# Reading a nanobody's interface with a HigA antidote protein

The starting design is a nanobody that sets all three of its binding loops, CDR1 to CDR3, against helices and adjoining loops of a bacterial HigA family addiction module antidote protein. Every structure and outcome here is a computed prediction, untested by experiment.

Target sequence: MPTRAKRTAPSRRQPTHPGAILRQDVLPALALSVTHAARDLRVTRQTLHRLLSESTSVTPDMAVRLGKFCGNGPELWMRMQAAYDLWKAERALQDQVRAIPNRARRRPRLLPGGLRGDKPTRRGVRAEAP

Starting design: EVQVVESGGGLVQPGGSLRLSCAASGFTYSPRLYYIAWYRQAPGNQHERVAIIELSDLTEYPDSVKGRFTISRDNAKNTGYLQMNSLKSEDTAVYYCARRHFLRGGSDDLDYWGQGTQVTVSS

In silico complex, binder last:
């Protein structure tokens, strides 16, 4: 039973790629072929196929088109893509990220020879954490 | 027409837990296209969204409940859930489940709400 919020632990599930939502949910609900959807979105069928196959990202350009097409705005589409991309990057960089210090936290004492020696601070500033 | 029924509320002591349920039926389109959000309202206050789960399974929580509340869904049962842990007196409110269609611009883009379920956190 957790007693504190976990700020850095993401969901263990991979977020759904926005192309999969479009392929599995949106186009079937609208009863539209890829050809008709591409026409409505003013993109080529090839461009739309790449998104539906999840082989390309939702760009800001595509997010604007999809936001109008679905009536739900471009920000939603960008947020879905960012979540997917971030999950992949965090998984791919897991070992490297473990080695990156959190400079906003209290520093451990330096080891002999010029390492750790500071006392913990009572305040941290985290204005632009990555 | 979409119908929503909340359940699982009750009286609980501070520090306790409750699990709310949000059963829904009457979907015009695939149930997967309706996102789920939980709102609460204490007397004299406006509705506050306390959790949302999007079609991508991305979740969001305000700071007031982050780490204590968890939204989830079971698409096979057309049911959403709100697990509420470490409850505080300020969590006392009527809790509403809202469903909205992912595609907006038609009659099905309205928010559908149930009657709500009372949660009371009291010594």
């Amino acid at each position: 039973m957790p007693t504190r919020a976990k700020r850095t632990a993401p969901s263990r599930r991979q977020p759904t790629h926005p192309g999969a939502i479009l392929r599995q949910d949106v186009l079937p609900a609208l009863a539209l072929s890829v050809t008709h959807a591409a026409r409505d979105l003013r993109v080529t069928r090839q461009t739309l196929h790449r998104l539906l196959s999840e082989s390309t990202s939702v760009t800001p350009d595509m997010a604007v088109r999809l936001g109008k097409f679905c009536g739900n705005g471009p920000e939603l589409w960008m947020r879905m893509q960012a979540a997917y991309d971030l999950w992949k990057a965090e998984r791919a960089l897991q070992d490297q990220v473990r080695a990156i210090p959190n400079r906003a936290r209290r520093r451990p004492r330096l080891l002999p020879g010029g390492l750790r020696g500071d006392k913990p601070t009572r305040r941290g500033v985290r204005a632009e954490a990555p | 027409e979409v119908q929503v029924v909340e359940s699982g509320g009750g009286l609980v002591q501070p520090g306790g837990s409750l699990r709310l349920s949000c059963a829904a039926s009457g979907f015009t389109y695939s149930p997967r296209l309706y996102y789920i959000a939980w709102y609460r309202q204490a007397p004299g206050n406006q509705h506050e969204r306390v959790a949302i789960i999007e079609l991508s399974d991305l979740t969001e929580y305000p700071d007031s409940v982050k780490g204590r509340f968890t939204i989830s869904r079971d698409n096979a049962k057309n049911t959403g859930y709100l697990q509420m842990n470490s409850l505080k007196s300020e969590d006392t409110a009527v809790y509403y489940c809202a469903r909205r269609h992912f595609l907006r611009g038609g009659s099905d883009d309205l928010d559908y709400w149930g009657q709500g379920t009372q949660v009371t956190v009291s010594s």

Numbering is sequential along each chain, with no antibody scheme, and residues are the binder's unless marked as the target's. In CDR3, Phe102 nestles among target Ile21, Val26, Leu76, Trp77 and Met80, Leu103 covers target Val26, Leu30 and Cys70, and Arg104 forms a backbone hydrogen bond with that cysteine. In CDR2, Ser56 pairs backbones with target Thr16. Salt bridges join Arg32 to target Asp25 and Glu54 to target Arg79.

Each variant is built from, and compared with, the best design so far: the incumbent.

## CDR2 and the edge of CDR3

Q: Does p.Leu55Val with p.Asp57Gly improve complementarity at the interface?

A: Yes, predicted binding improves, and this variant becomes the incumbent. Val55 keeps leucine's contact with target Ile21, while position 57 goes from grazing target Thr16 to grazing target Arg13. The pose shifts, Tyr29 meets target Ala29, and Arg32 loses its hydrogen bond to target Gln24. Smaller residues may let CDR2 settle better, though neither substitution can be credited alone.

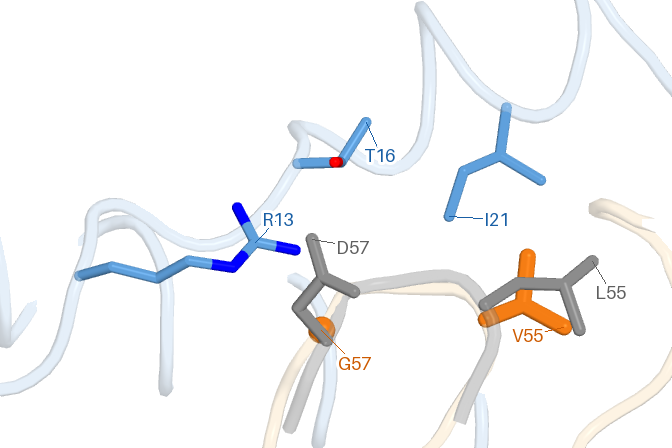
Substitutions p.Leu55Val and p.Asp57Gly near target Arg13, Thr16 and Ile21, with old side chains gray, new ones orange and target residues blue. Throughout, dashed lines are the polar contacts of just the one model drawn; the discussion ignores those that don't recur across predictions.

Q: Will p.Glu54Trp with p.Arg104Phe let the binder engage the target more strongly?

A: No, predicted engagement is far weaker, and the incumbent stays. Tryptophan cannot reproduce Glu54's salt bridge to target Arg79, and phenylalanine replaces an arginine lying along target Gly71 and Asn72. Either could matter, but the variant has no reliable pose to inspect.

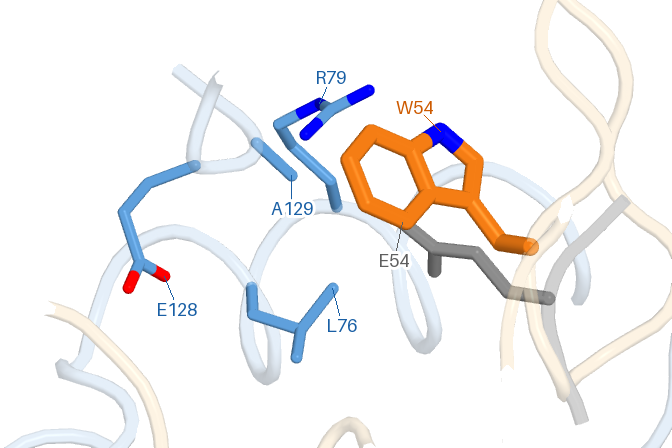
Substitution p.Glu54Trp with target Leu76, Arg79, Glu128 and Ala129.

Q: If the variant with p.Ser56Leu and p.Arg104Gln were made, would it lose grip on the target?

A: Yes, its grip is expected to loosen greatly. Both original residues form backbone hydrogen bonds, to target Thr16 and Cys70 respectively. Leucine may crowd serine's place beside target Met80, although the new arrangement is too uncertain to confirm that.

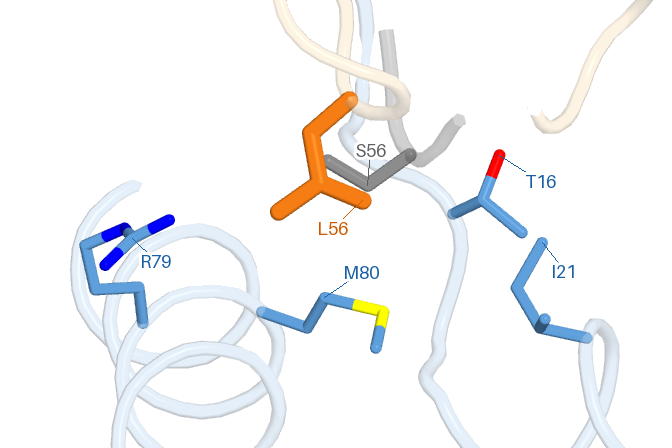
Substitution p.Ser56Leu with target Thr16, Ile21, Arg79 and Met80.

## CDR1 and the polar contacts

Q: What is the verdict on p.Ser30Tyr with p.Arg104Tyr: tighter, looser or the same?

A: Looser, by prediction. Where Ser30 only brushes target Asp25, Tyr30 rests on target Pro28 and Ala29 and hydrogen-bonds to the proline's backbone. Tyr104, however, loses the backbone bond to target Cys70 in a shifted pose. That loss may outweigh the gains, which include a backbone bond between Gly105 and target Gly71.

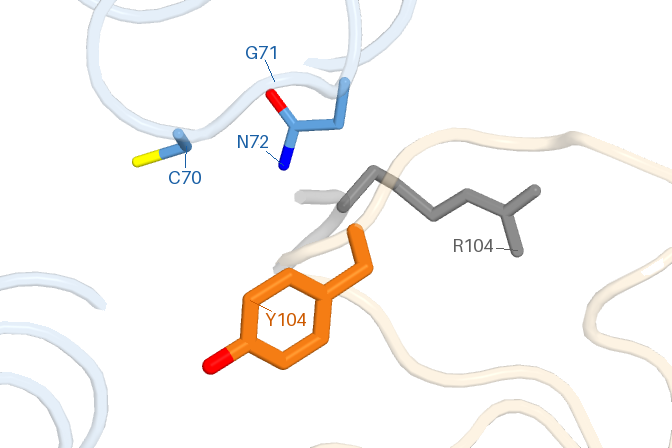
Substitution p.Arg104Tyr with target Cys70, Gly71 and Asn72.

Q: Would p.Ser30Tyr with p.Glu54Tyr disrupt binding?

A: Yes, modelled binding is severely disrupted. The pose shifts, and this time Tyr30 merely brushes target Asp25, as serine does. Tyr54 leans on target Leu76 and hydrogen-bonds to target Arg79, but the salt bridge is gone. A neutral hydrogen bond seems a poor replacement for that charge pair.

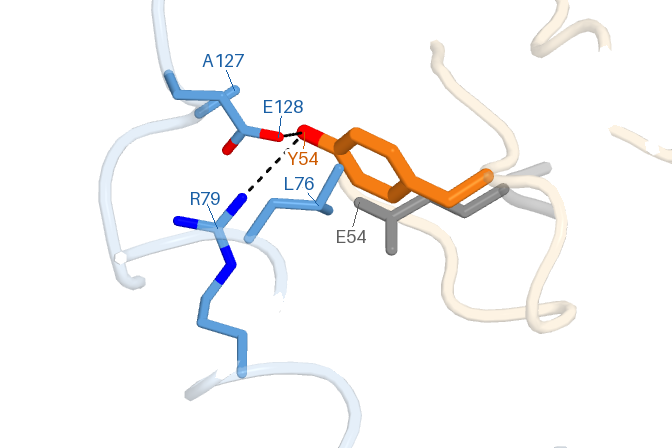
Substitution p.Glu54Tyr with target Leu76, Arg79, Ala127 and Glu128.

Q: True or false: relative to the incumbent, p.Arg32Ser with p.Ser56Leu would favor binding?

A: False; the pair is predicted to disfavor binding strongly, and no dependable pose emerges. Serine has neither the reach nor the charge for Arg32's salt bridge to target Asp25. Leu56 now features in two large setbacks, which casts suspicion on it without isolating it.

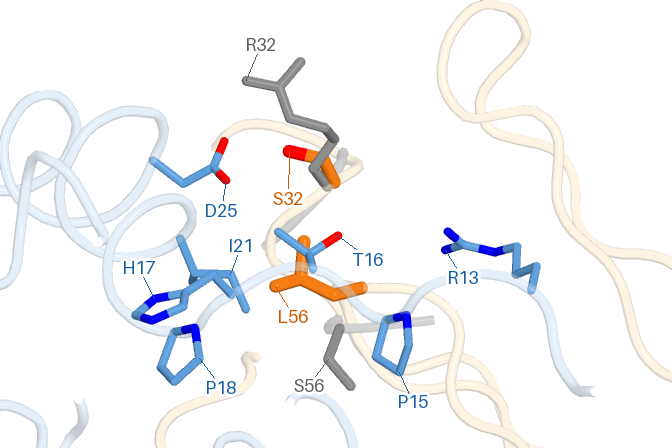
Substitutions p.Ser56Leu and p.Arg32Ser, laid onto the earlier design's pose, with target residues including Thr16, Ile21 and Asp25.

## Side chains around the backbone bonds

Q: Does p.Val55Leu with p.Leu58Gln improve complementarity?

A: No, predicted binding worsens. Position 55 touches target Ile21 either way, while Gln58 keeps leucine's contact with target Ala83 but loses target Arg79. The cost could lie in the restored bulk at 55, the added polarity at 58, or both.

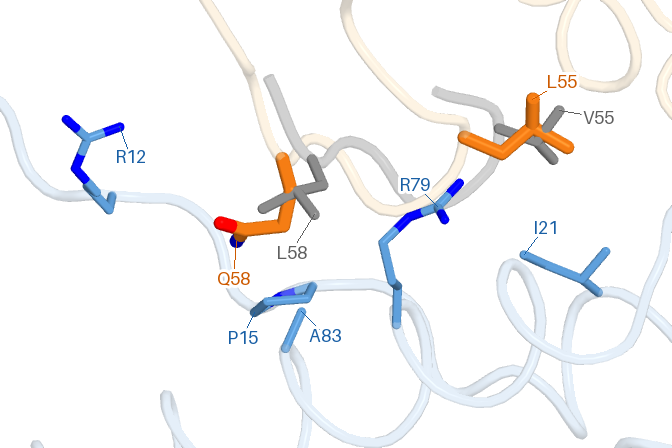
Substitutions p.Leu58Gln and p.Val55Leu with target Arg12, Pro15, Ile21, Arg79 and Ala83.

Q: Will p.Leu33Val with p.Arg104Thr let the binder engage more strongly?

A: No, it is expected to engage about as strongly, so the incumbent stays. In a different pose, Val33 retains target Asp25 and adds target Ile21. Thr104 gives up packing against target Asn72, but keeps the backbone bond to target Cys70 and hydrogen-bonds to the backbone of target Gly71. This suggests that backbone pairing matters more here than arginine's charge.

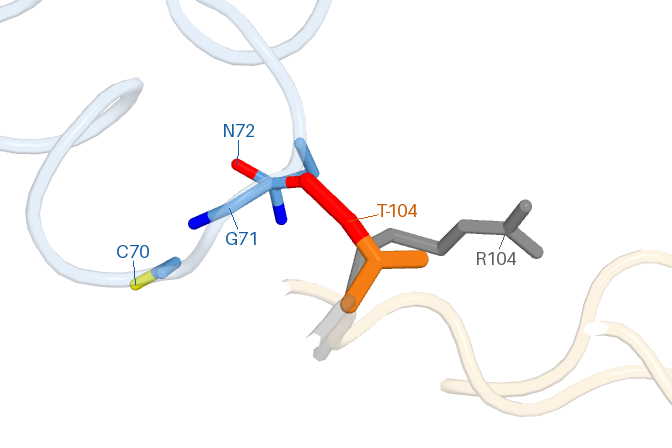
Substitution p.Arg104Thr with target Cys70, Gly71 and Asn72.

Q: Would a variant carrying p.Ser56Thr and p.Leu58Tyr lose grip?

A: Yes, its predicted grip loosens. Thr56 preserves serine's bonds and adds packing against target Thr16 and Ile21. Yet Tyr58 holds only target Ala83, and as the pose shifts, Arg32 stops packing against target Asp25. Extra contacts at one position need not improve the whole interface.

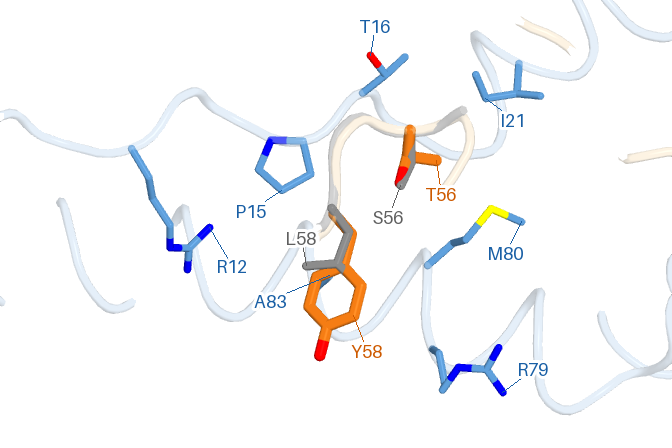
Substitutions p.Ser56Thr and p.Leu58Tyr with target residues including Thr16, Ile21, Arg79 and Ala83.

Q: Tighter, looser or the same: what is the verdict on p.Ser56Asn with p.Leu58Val?

A: Tighter, as computed, and both substitutions are carried forward. Asn56 keeps the backbone pairing with target Thr16 and the contact with target Met80, adding packing on that threonine and a backbone hydrogen bond to target Arg13. In the shifted pose, Val58 leaves target Arg79 and Ala83 for target Pro15, whose ring suits a small hydrophobic neighbor. Losing contact with target Arg79 therefore cannot alone explain the Gln58 and Tyr58 results.

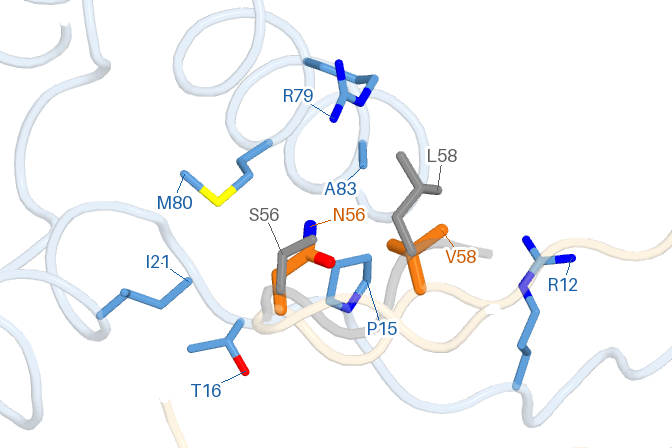
Substitutions p.Ser56Asn and p.Leu58Val with target residues including Pro15, Thr16, Arg79 and Met80.

Q: Would p.Leu103Tyr with p.Arg104Gln disrupt binding?

A: Yes, predicted binding suffers badly. Tyr103 still meets target Val26 and Cys70 but misses target Leu30, and Gln104 loses the backbone bond to the cysteine. Elsewhere, Phe102 loses target Ile21 and Asn56 stops packing on target Thr16. The larger, more polar tyrosine may unseat CDR3, although glutamine could share the blame.

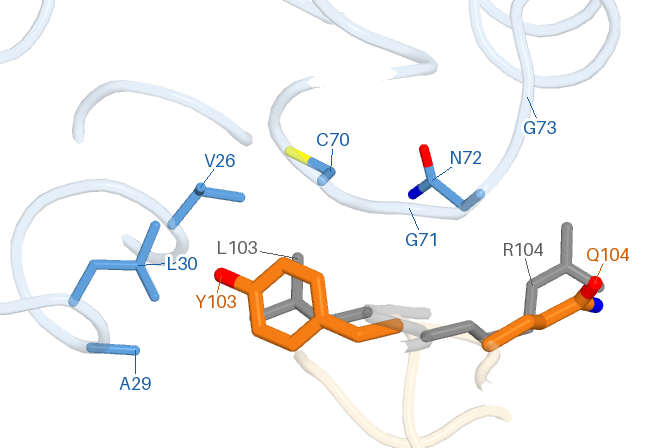
Substitutions p.Leu103Tyr and p.Arg104Gln with target residues including Val26, Leu30, Cys70 and Asn72.

## Loop positions behind the contact surface

Q: True or false: p.His101Arg with p.Leu110Phe would favor binding relative to the incumbent?

A: True, according to the prediction, and this variant takes over. Neither CDR3 position touches the target steadily before or after, so the contacts do not explain the gain.

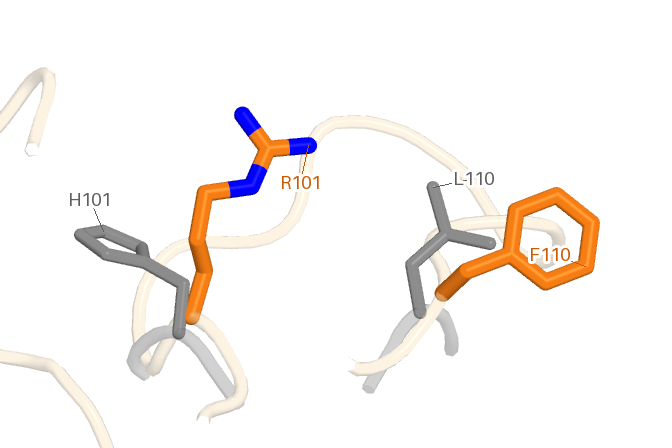
Substitutions p.His101Arg and p.Leu110Phe, with no target residue near enough to draw.

Q: Does p.Tyr35Leu with p.Gly106Pro improve the fit to the target?

A: Yes, modelled binding improves, and both join the incumbent. Tyr35 only skims target Leu76, and neither Leu35 nor either residue at 106 makes lasting contact. The pose shifts, and Leu33 loses a contact with target Val26. Proline might usefully stiffen CDR3, but the contacts offer no direct explanation.

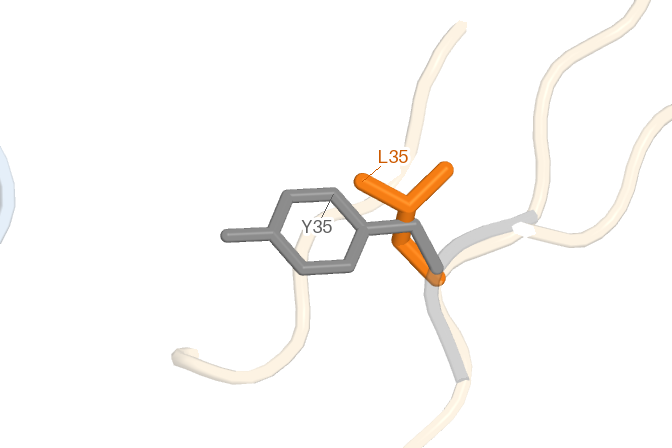
Substitution p.Tyr35Leu, with the old binder laid onto the new pose and no target residue near enough to draw.

## The center of the interface

Q: Will p.Asn56Val with p.Leu103Val let the binder engage more strongly?

A: No, it is predicted to engage far less strongly, and it cannot be placed with confidence. Valine branches close to the backbone, which may hinder position 56's pairing with target Thr16. At 103, it may be too short to span target Val26, Leu30 and Cys70 as leucine does.

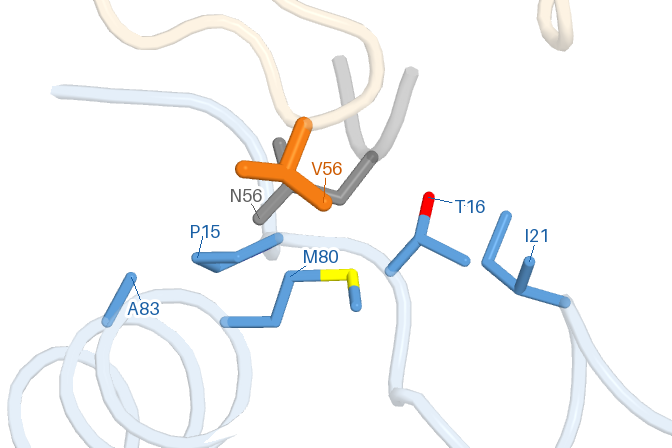
Substitution p.Asn56Val with target Pro15, Thr16, Ile21, Met80 and Ala83.

Q: If the variant with p.Leu33Trp and p.Phe102Asn were made, would it lose grip?

A: Yes, its computed grip loosens sharply, leaving no trustworthy pose. Small, polar asparagine is unlikely to fill Phe102's place in the target's hydrophobic pocket. Tryptophan also adds bulk where Leu33 meets target Asp25, so the two effects cannot be separated.

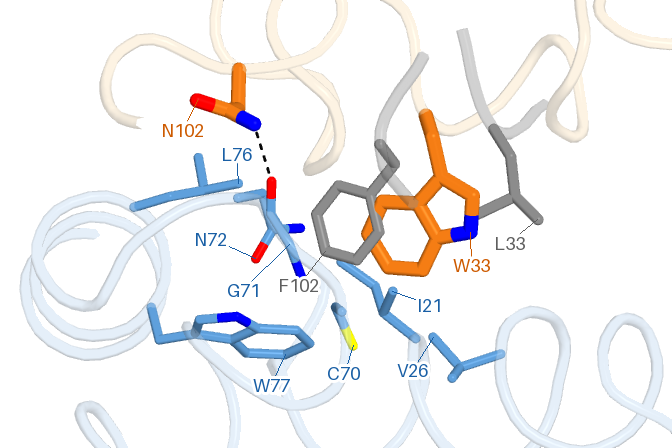
Substitutions p.Leu33Trp and p.Phe102Asn with target residues including Ile21, Val26, Leu76 and Trp77.

## The whole interface

The best design overall carries p.Tyr35Leu, p.Leu55Val, p.Ser56Asn, p.Asp57Gly, p.Leu58Val, p.His101Arg, p.Gly106Pro and p.Leu110Phe. Its predicted binding is far better than the starting design's, and its interface is confidently modelled.

Final design: EVQVVESGGGLVQPGGSLRLSCAASGFTYSPRLYLIAWYRQAPGNQHERVAIIEVNGVTEYPDSVKGRFTISRDNAKNTGYLQMNSLKSEDTAVYYCARRRFLRGPSDDFDYWGQGTQVTVSS

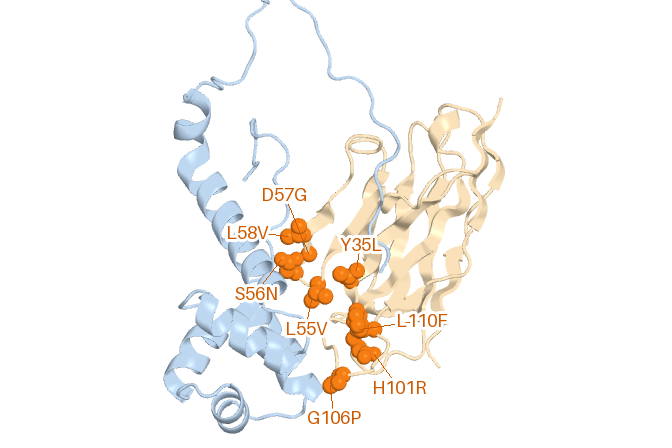
The final complex, with the target pale blue, the binder pale orange and side chains that differ from the start as orange spheres.

This design also contacts the target's C-terminal tail. Framework Tyr39 lies along target Ala127 to Pro130, and Ala98, Arg100 and Trp113 meet that proline. No variant tests these binder positions.

The predictions favor a hydrophobic center, with aromatic Phe102 in the pocket and Leu103 beside it, flanked by positive Arg32 facing target Asp25 and negative Glu54 facing target Arg79. They favor side chains that preserve the backbone bonds: asparagine or serine at 56, and arginine or possibly threonine at 104. Compact valines at 55 and 58 appear to suit target Ile21 and Pro15, and loop positions without steady contact can help too.

Because every substitution comes paired, these preferences remain inferences. The predictions argue against aromatics at 54, removing the charge at 32, leucine or valine at 56, a small polar residue at 102, resizing Leu103, and any change that breaks the backbone pairing with target Cys70.